# Fitting a helical minibinder to the strands of a CARDB domain

A site built largely from strands poses a mixed chemical problem: nonpolar side chains lie beside charged ones and exposed backbone groups, and a binder must accommodate them all. Here the target is a CARDB domain-containing protein from Rhodocytophaga.

Target sequence: MGLGLMCSLSALCQTTVVGKSNRIYVKVSKEPPAQKAELSYSRVIFKDPNKNQSIDPAEETTVDFTVMNEGKAKSQNLLIKAYASNEIKGLVFANEITIEGLEPGKSKEISIPVTGTRSLEAGTANIIVEIRQEYEYDPDQIEINVLTEELKN

Starting minibinder: MSKADRLLRLAMRLAKKFTELVMANLKAEPRDITEEFGRQHGVRFSDRQMRKAEKSIRRFRREGQGEEAQDILTFELQQVLFSALMAQN

In silico complex, binder last:
């Protein structure tokens, strides 16, 4: 009657176990790993109203992307901020935002404002978008490079 | 104009051509398209850059090929091209 475990039938699987074994099983290495959220990022794009593929003075642009939870557990809340890793005068980023955690298999489109003031310096901005789960210390990063232009008289 | 500015502007022009090659070869392997583009334009891709380009191309094919999808592909390929051009110059 050593068949009990397979009681894929219902119930007794259990029982019948007896199926039900009294032995102590100490091989803990077989316990399933904890379910985790696993975030991925896609559809990264820079959007500018002037359609010249650069940040111009007095122009509000966005960096857009999609975040998806490909894991089996809901993610923590997401803290998202962007900055230029290289110094570009006149480049202004929105304040950090908080997004509710994503359920497994769900995605969200994110749009981060990036503004050039009238004092914008011409150059190449190395823009880093950091996405951090609120109780983790290490963020994920998206890196893009975008031209900036200066005011011309 | 700095080296980075010149190479990013070049990457912007090349990315449009790269997208055109992808659209003209929708059934070819993404790696083969990427290697052919590199040969045509003198761009050497690292393994990581190859994988990024391939991922972008596979997603583009999977999710549709409308104008917005083309713009996204072009921007993603632009970033890969910029990285490759900076590394080889």
């Amino acid at each position: 009657m050593g068949l009990g475990l397979m009681c894929s039938l219902s119930a007794l699987c259990q029982t019948t176990v007896v199926g039900k074994s009294n032995r102590i099983y100490v091989k803990v290495s077989k316990e399933p790993p904890a379910q985790k959220a696993e975030l991925s990022y896609s559809r990264v794009i820079f959007k500018d109203p002037n359609k010249n593929q650069s940040i111009d003075p007095a122009e509000e642009t966005t960096v857009d992307f999609t975040v998806m939870n490909e894991g089996k557990a809901k993610s923590q809340n997401l803290l998202i901020k962007a900055y230029a890793s290289n110094e570009i005068k006149g480049l202004v980023f929105a304040n950090e935002i908080t997004i509710e955690g994503l359920e497994p298999g769900k995605s969200k489109e994110i749009s981060i404002p990036v503004t050039g003031t009238r004092s914008l310096e011409a150059g190449t901005a190395n823009i880093i978008v950091e996405i951090r789960q609120e109780y983790e210390y290490d963020p994920d990063q998206i890196e893009i490079n975008v031209l900036t232009e200066e005011l011309k008289n | 104009m700095s080296k980075a500015d010149r190479l990013l502007r070049l990457a912007m022009r090349l990315a449009k051509k790269f997208t055109e090659l992808v659209m003209a070869n929708l059934k070819a392997e993404p790696r083969d398209i990427t290697e052919e583009f590199g040969r045509q334009h003198g761009v050497r891709f690292s393994d990581r850059q190859m994988r990024k380009a391939e991922k972008s191309i596979r997603r583009f094919r999977r999710e549709g090929q409308g104008e917005e999808a083309q713009d996204i592909l072009t921007f993603e390929l632009q970033q890969v091209l910029f990285s490759a051009l900076m590394a080889q110059n």

All structures and binding outcomes here are computational estimates, and none has been measured. Each round makes one or more replacements in the template, the best design so far, and is compared with it.

## Helix 4 and positions away from the interface

Round 1. Is F75->V, in binder helix 4, tolerated without loss of predicted affinity?

Result: No, predicted affinity falls sharply, and the template stays. F75 rests against target V44, I45, F46 and I144, whereas the valine variant cannot be placed reliably on the target. Valine is probably too small to cover this nonpolar patch.

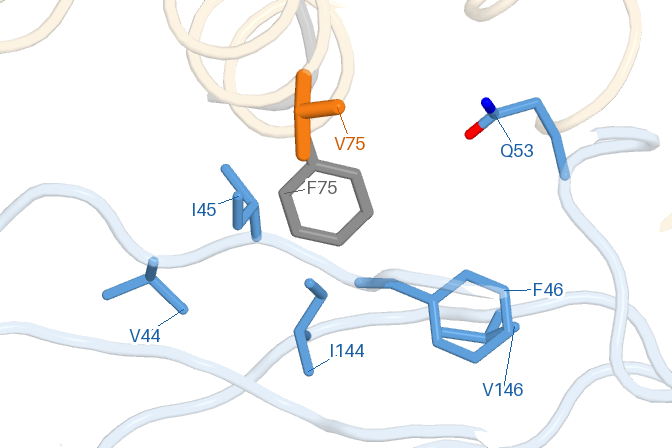
F75->V is shown with the old side chain gray, the new one orange, and target V44, I45, F46 and I144 among the residues in blue. These views use one predicted model apiece and draw its polar contacts as dashes; some don't hold up in repeat predictions, and the text doesn't count them.

Round 2. Does E20->Q, in helix 1, make this a better binder in the prediction?

Result: No, it is about the same, and the template keeps E20. The replacement removes a negative charge, but neither side chain makes lasting contact with the target.

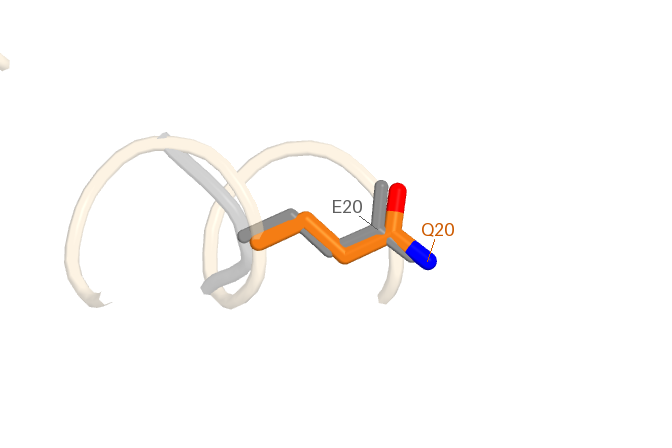
E20->Q is shown with no target residue near enough to draw.

Round 3. Do E20->Q, R39->A and R61->Q, in helices 1, 2 and 3 respectively, hurt predicted binding?

Result: No, they help, and all three enter the template. None of these positions steadily touches the target before or after, so contacts do not explain the gain. E20->Q alone makes little difference, and no single replacement can take the credit.

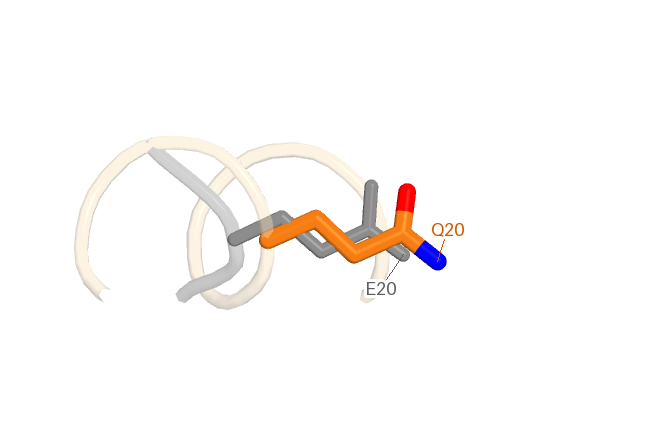
E20->Q, from this set, is shown without any target residue in range.

## The nonpolar contacts of helices 1 and 4

Round 4. Is L8->M, in helix 1, predicted to strengthen or weaken binding?

Result: Neither; predicted binding stays about the same, and L8 remains. Leucine lies against target N145, V146 and L147, while methionine keeps N145 and L147. A flexible nonpolar side chain of similar size seems an adequate substitute.

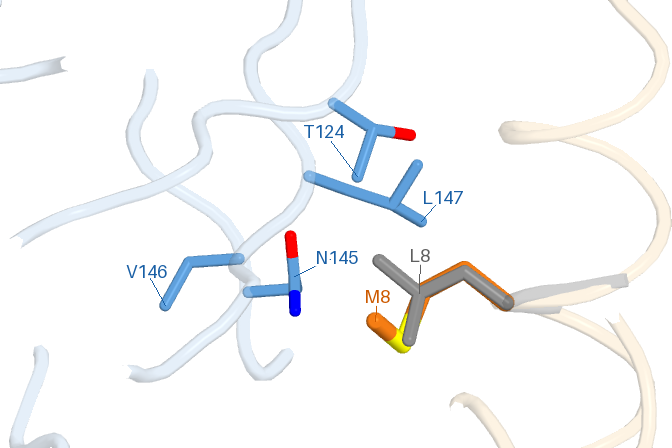
L8->M is shown beside target T124, N145, V146 and L147.

Round 5. Does the current template tolerate F75->V without loss of computed affinity?

Result: No, the computed loss is large, and F75 stays. Of the target patch under the ring, valine reaches only I45. Binder E68 also loses its salt bridge to target K47, and binder E76 its hydrogen bond to the target V44 backbone, suggesting that the ring helps seat the surrounding helix.

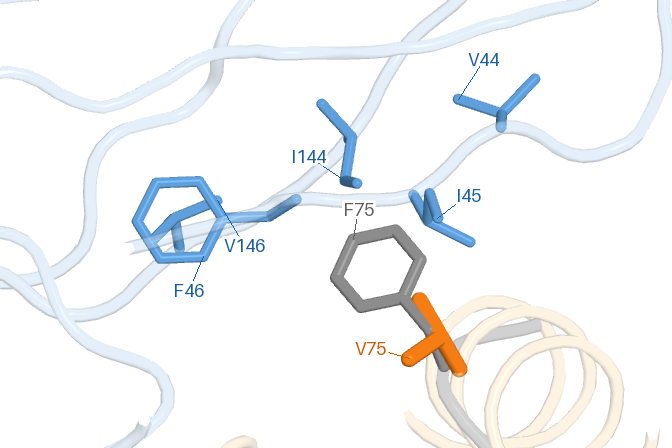
F75->V is shown with target V44, I45, F46, I144 and V146.

Round 6. Do L8->H and M12->L in helix 1, with I72->W in helix 4, make a better predicted binder?

Result: No, a far worse one, and none is kept. H8 retains leucine's contacts and adds a hydrogen bond to the target N145 backbone. L12 keeps target Q53 but loses L147. W72, like isoleucine, meets target R43 and I45, while binder E68 loses its bridge to target K47. Added polarity at position 8 or bulk at 72 may contribute, but the effects cannot be separated.

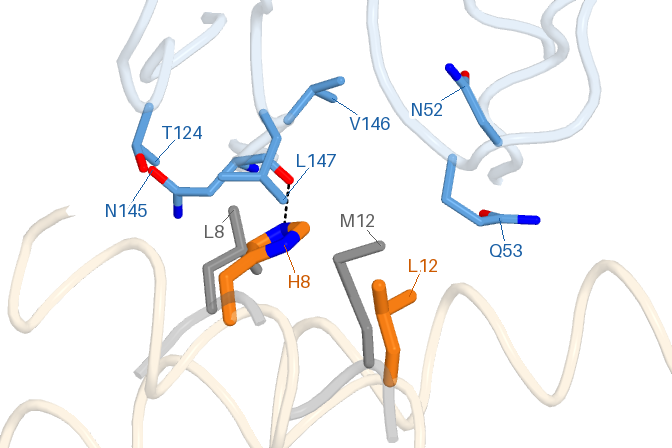
L8->H and M12->L are shown near target Q53, N145, V146 and L147.

Round 7. Does R59->W in helix 3, with D71->M and I72->W in helix 4, hurt modelled binding?

Result: Yes, it does, so the template stands. Binder position 59 only grazes target R43 either way, and position 71 shifts its faint contact from target I45 to Q53. W72 keeps target I45 but loses R43. Binder E63 loses its salt bridge to target R43, and binder E76 its bonds to the target backbone. Both sets containing W72 fare poorly, hinting at crowding without isolating it.

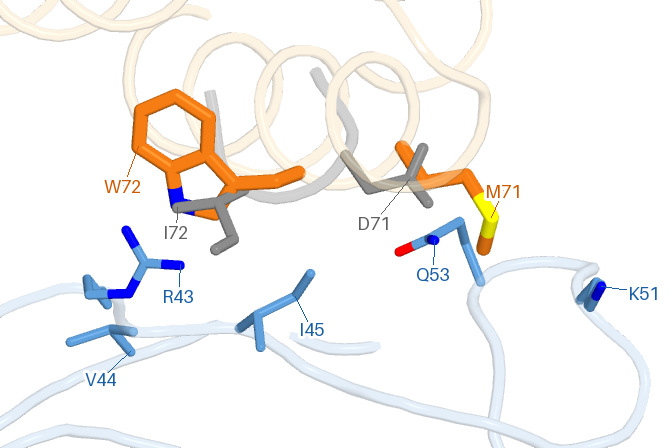
I72->W and D71->M are shown with target R43, V44, I45, K51 and Q53.

Round 8. Is L8->N in helix 1, with E68->D and F75->W in helix 4, predicted to strengthen or weaken binding?

Result: It is predicted to weaken it greatly, and the set is dropped. N8 retains only target L147, and the shorter D68 trades the bridge to target K47 for a brush with K51. W75 still covers much of the target patch, exchanging V44 for V146. Binder I72 loses target R43, and binder E76 its backbone bonds. The larger ring may displace helix 4, though any of the replacements could contribute.

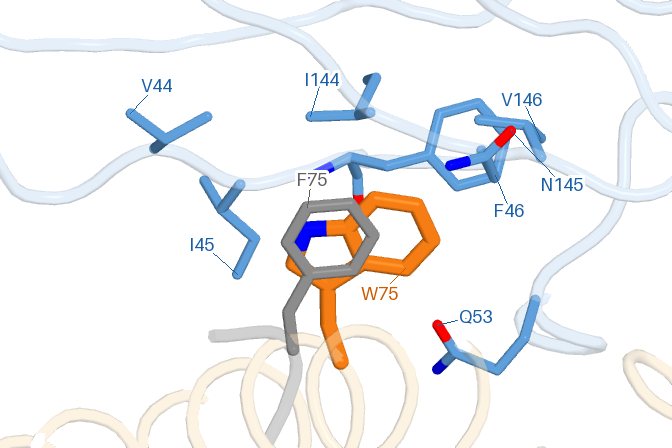
F75->W is shown among target V44, I45, F46, I144 and V146.

## Around target R43 and the N145 to L147 strand

Round 9. Is E63->Q, in helix 3, tolerated without loss of predicted affinity?

Result: Yes, predicted affinity is essentially unchanged, and the template keeps E63. Glutamate forms a salt bridge with target R43, which neutral glutamine hardly reaches. This particular bridge appears to contribute little.

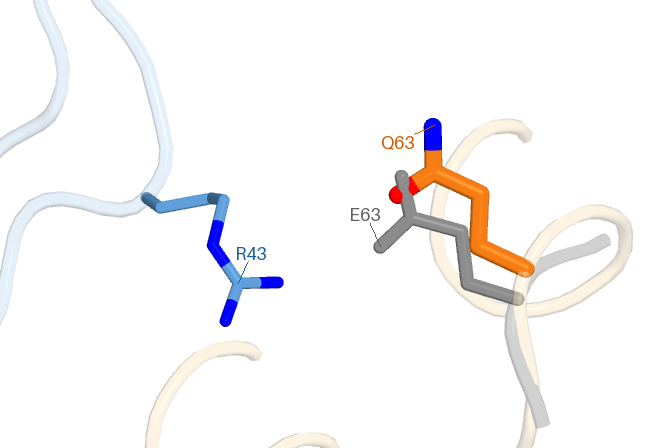
E63->Q is shown next to target R43.

Round 10. Does L8->R, in helix 1, make a better binder in the model?

Result: No, a far worse one, so L8 stays. Arginine keeps target N145 and L147 and gains a hydrogen bond to the N145 backbone, but loses V146. Methionine loses V146 harmlessly, so the likelier cause is placing a long, charged side chain in a largely nonpolar spot.

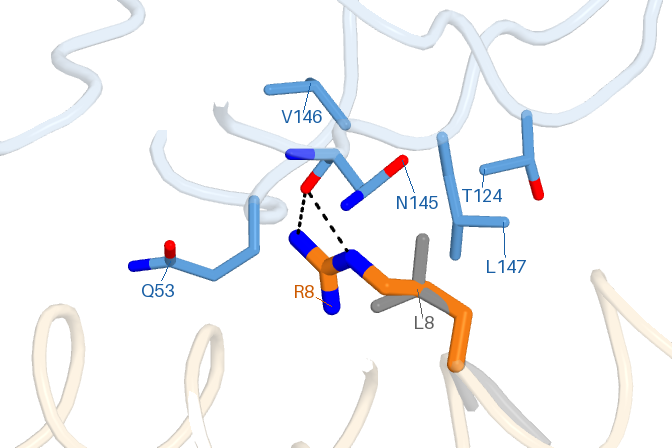
L8->R is shown with target Q53, T124, N145, V146 and L147.

Round 11. Does A69->D, in helix 4, hurt predicted binding?

Result: No, it helps, and D69 joins the template. Alanine has no lasting target contact, whereas aspartate forms a salt bridge with target R43. The gain plausibly comes from adding a charge pair at a previously unused position.

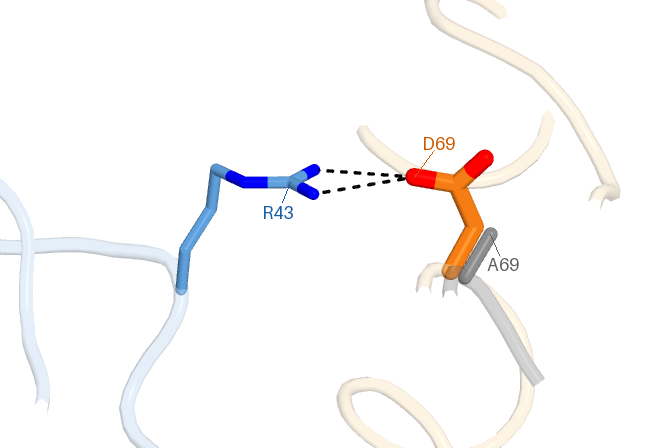
A69->D is shown alongside target R43.

## Helix 1 near target T124 and E149

Round 12. Is A4->S, in helix 1, predicted to strengthen or weaken binding?

Result: Neither; predicted binding is about level, and A4 remains. Both side chains merely skim target T124, and serine's hydroxyl finds no steady partner on the target.

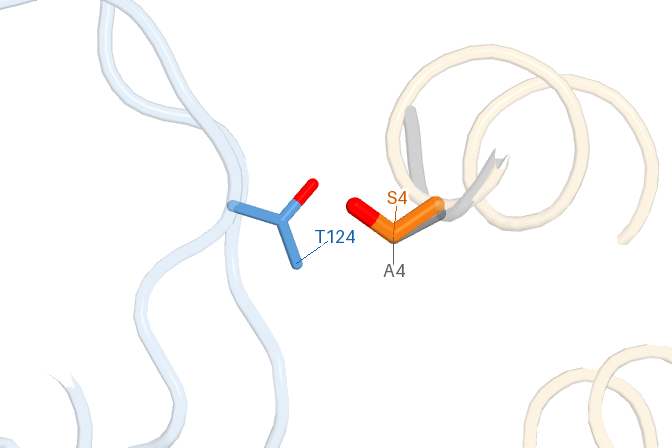
A4->S is shown near target T124.

Round 13. Are R9->L, A39->E and D71->E, in helices 1, 2 and 4 respectively, tolerated without loss of expected affinity?

Result: Yes, expected affinity holds about steady, and the template is unchanged. L9 keeps arginine's contact with target L147 but cannot form its salt bridge to E149, and binder M12 slips off target L147. Position 39 still has no steady contact, and 71 still grazes target I45. The bridge seems dispensable, unless the other replacements offset its loss.

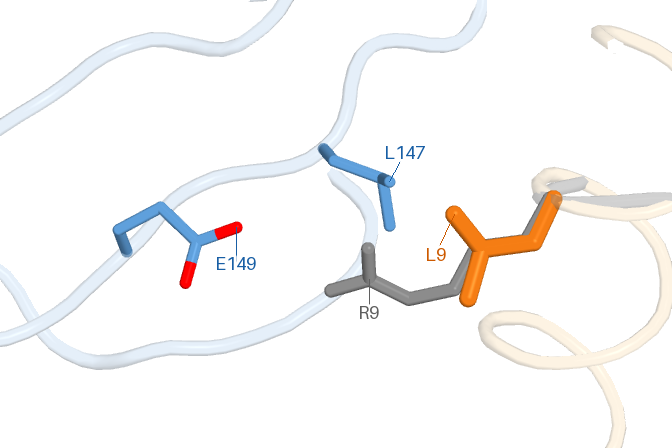
R9->L is shown with target L147 and E149.

## Contacts at target R43, V44 and N145

Round 14. Does E63->D, in helix 3, make a better predicted binder?

Result: No, it is much the same, and E63 stays. The shorter acid loses the salt bridge and all steady contact with target R43. As with glutamine, the pairing seems optional.

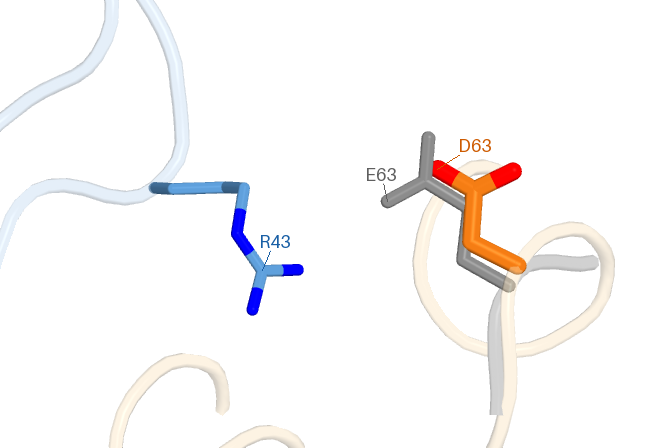
E63->D is shown with target R43.

Round 15. Do L8->N and K16->Q in helix 1, with F82->V in helix 4, hurt computed binding?

Result: Yes, they do, and none is carried forward. N8 keeps target L147 but gives up N145 and V146. Q16 loses lysine's slight contact with target Q53, while V82, like phenylalanine, rests on target N145. A cost from polarity at position 8 would fit earlier rounds, but it is not isolated here.

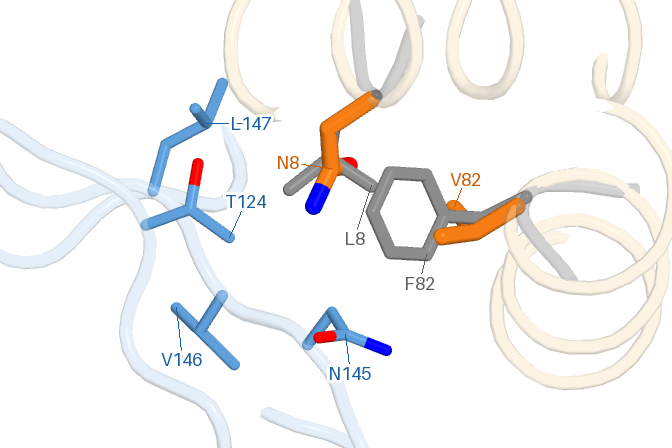
L8->N and F82->V are shown beside target T124, N145, V146 and L147.

Round 16. Is E76->D, in helix 4, predicted to strengthen or weaken binding?

Result: Neither; predicted binding stays about the same, and E76 is retained. Glutamate lies against target V44 and hydrogen-bonds to the backbone of R43 and V44, while aspartate scarcely reaches V44. Losing these bonds therefore probably does not, by itself, explain the earlier setbacks.

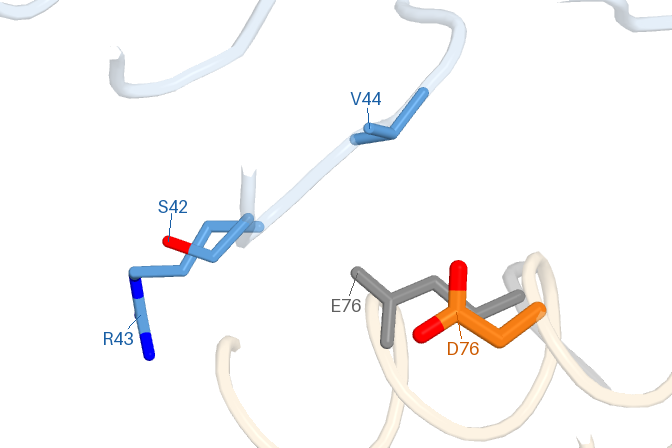
E76->D is shown with target S42, R43 and V44.

## The whole interface

The best design is the template from round 11, carrying E20->Q, R39->A, R61->Q and A69->D. It is predicted to bind far better than the starting design, and its interface is modelled with confidence.

Final sequence: MSKADRLLRLAMRLAKKFTQLVMANLKAEPRDITEEFGAQHGVRFSDRQMRKAEKSIRRFQREGQGEEDQDILTFELQQVLFSALMAQN

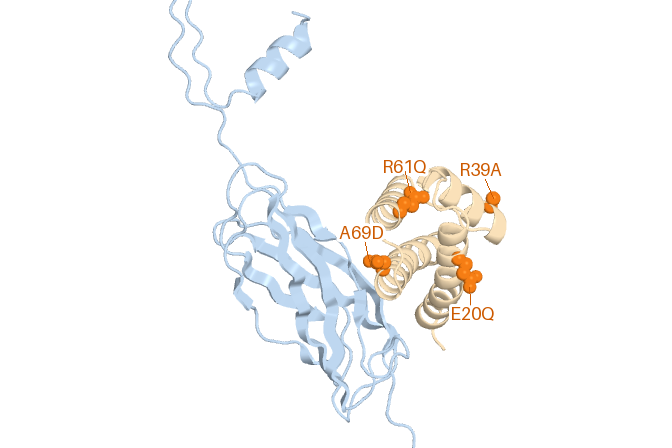
The final complex is shown with the target pale blue, the binder pale orange and the side chains that differ from the start as orange spheres.

The predictions favor nonpolar anchors at binder positions 75 and 8: phenylalanine over target V44, I45, F46 and I144, and leucine or methionine against the target strand from N145 to L147. They also favor aspartate at 69, paired with target R43, and the binder combination of Q20, A39 and Q61, whose benefit the contacts leave unexplained.

Binder positions 4, 63 and 76 accept the conservative replacements tried, even when polar contacts disappear. Binder D5 and Q79 hydrogen-bond to the target backbone, but their importance is untested.

The predictions argue most clearly against valine at 75 and arginine at 8, where a new hydrogen bond does not make up for the poorer match. Histidine or asparagine at 8 and tryptophan at 72 or 75 also look unfavorable, though that evidence comes only from combined replacements.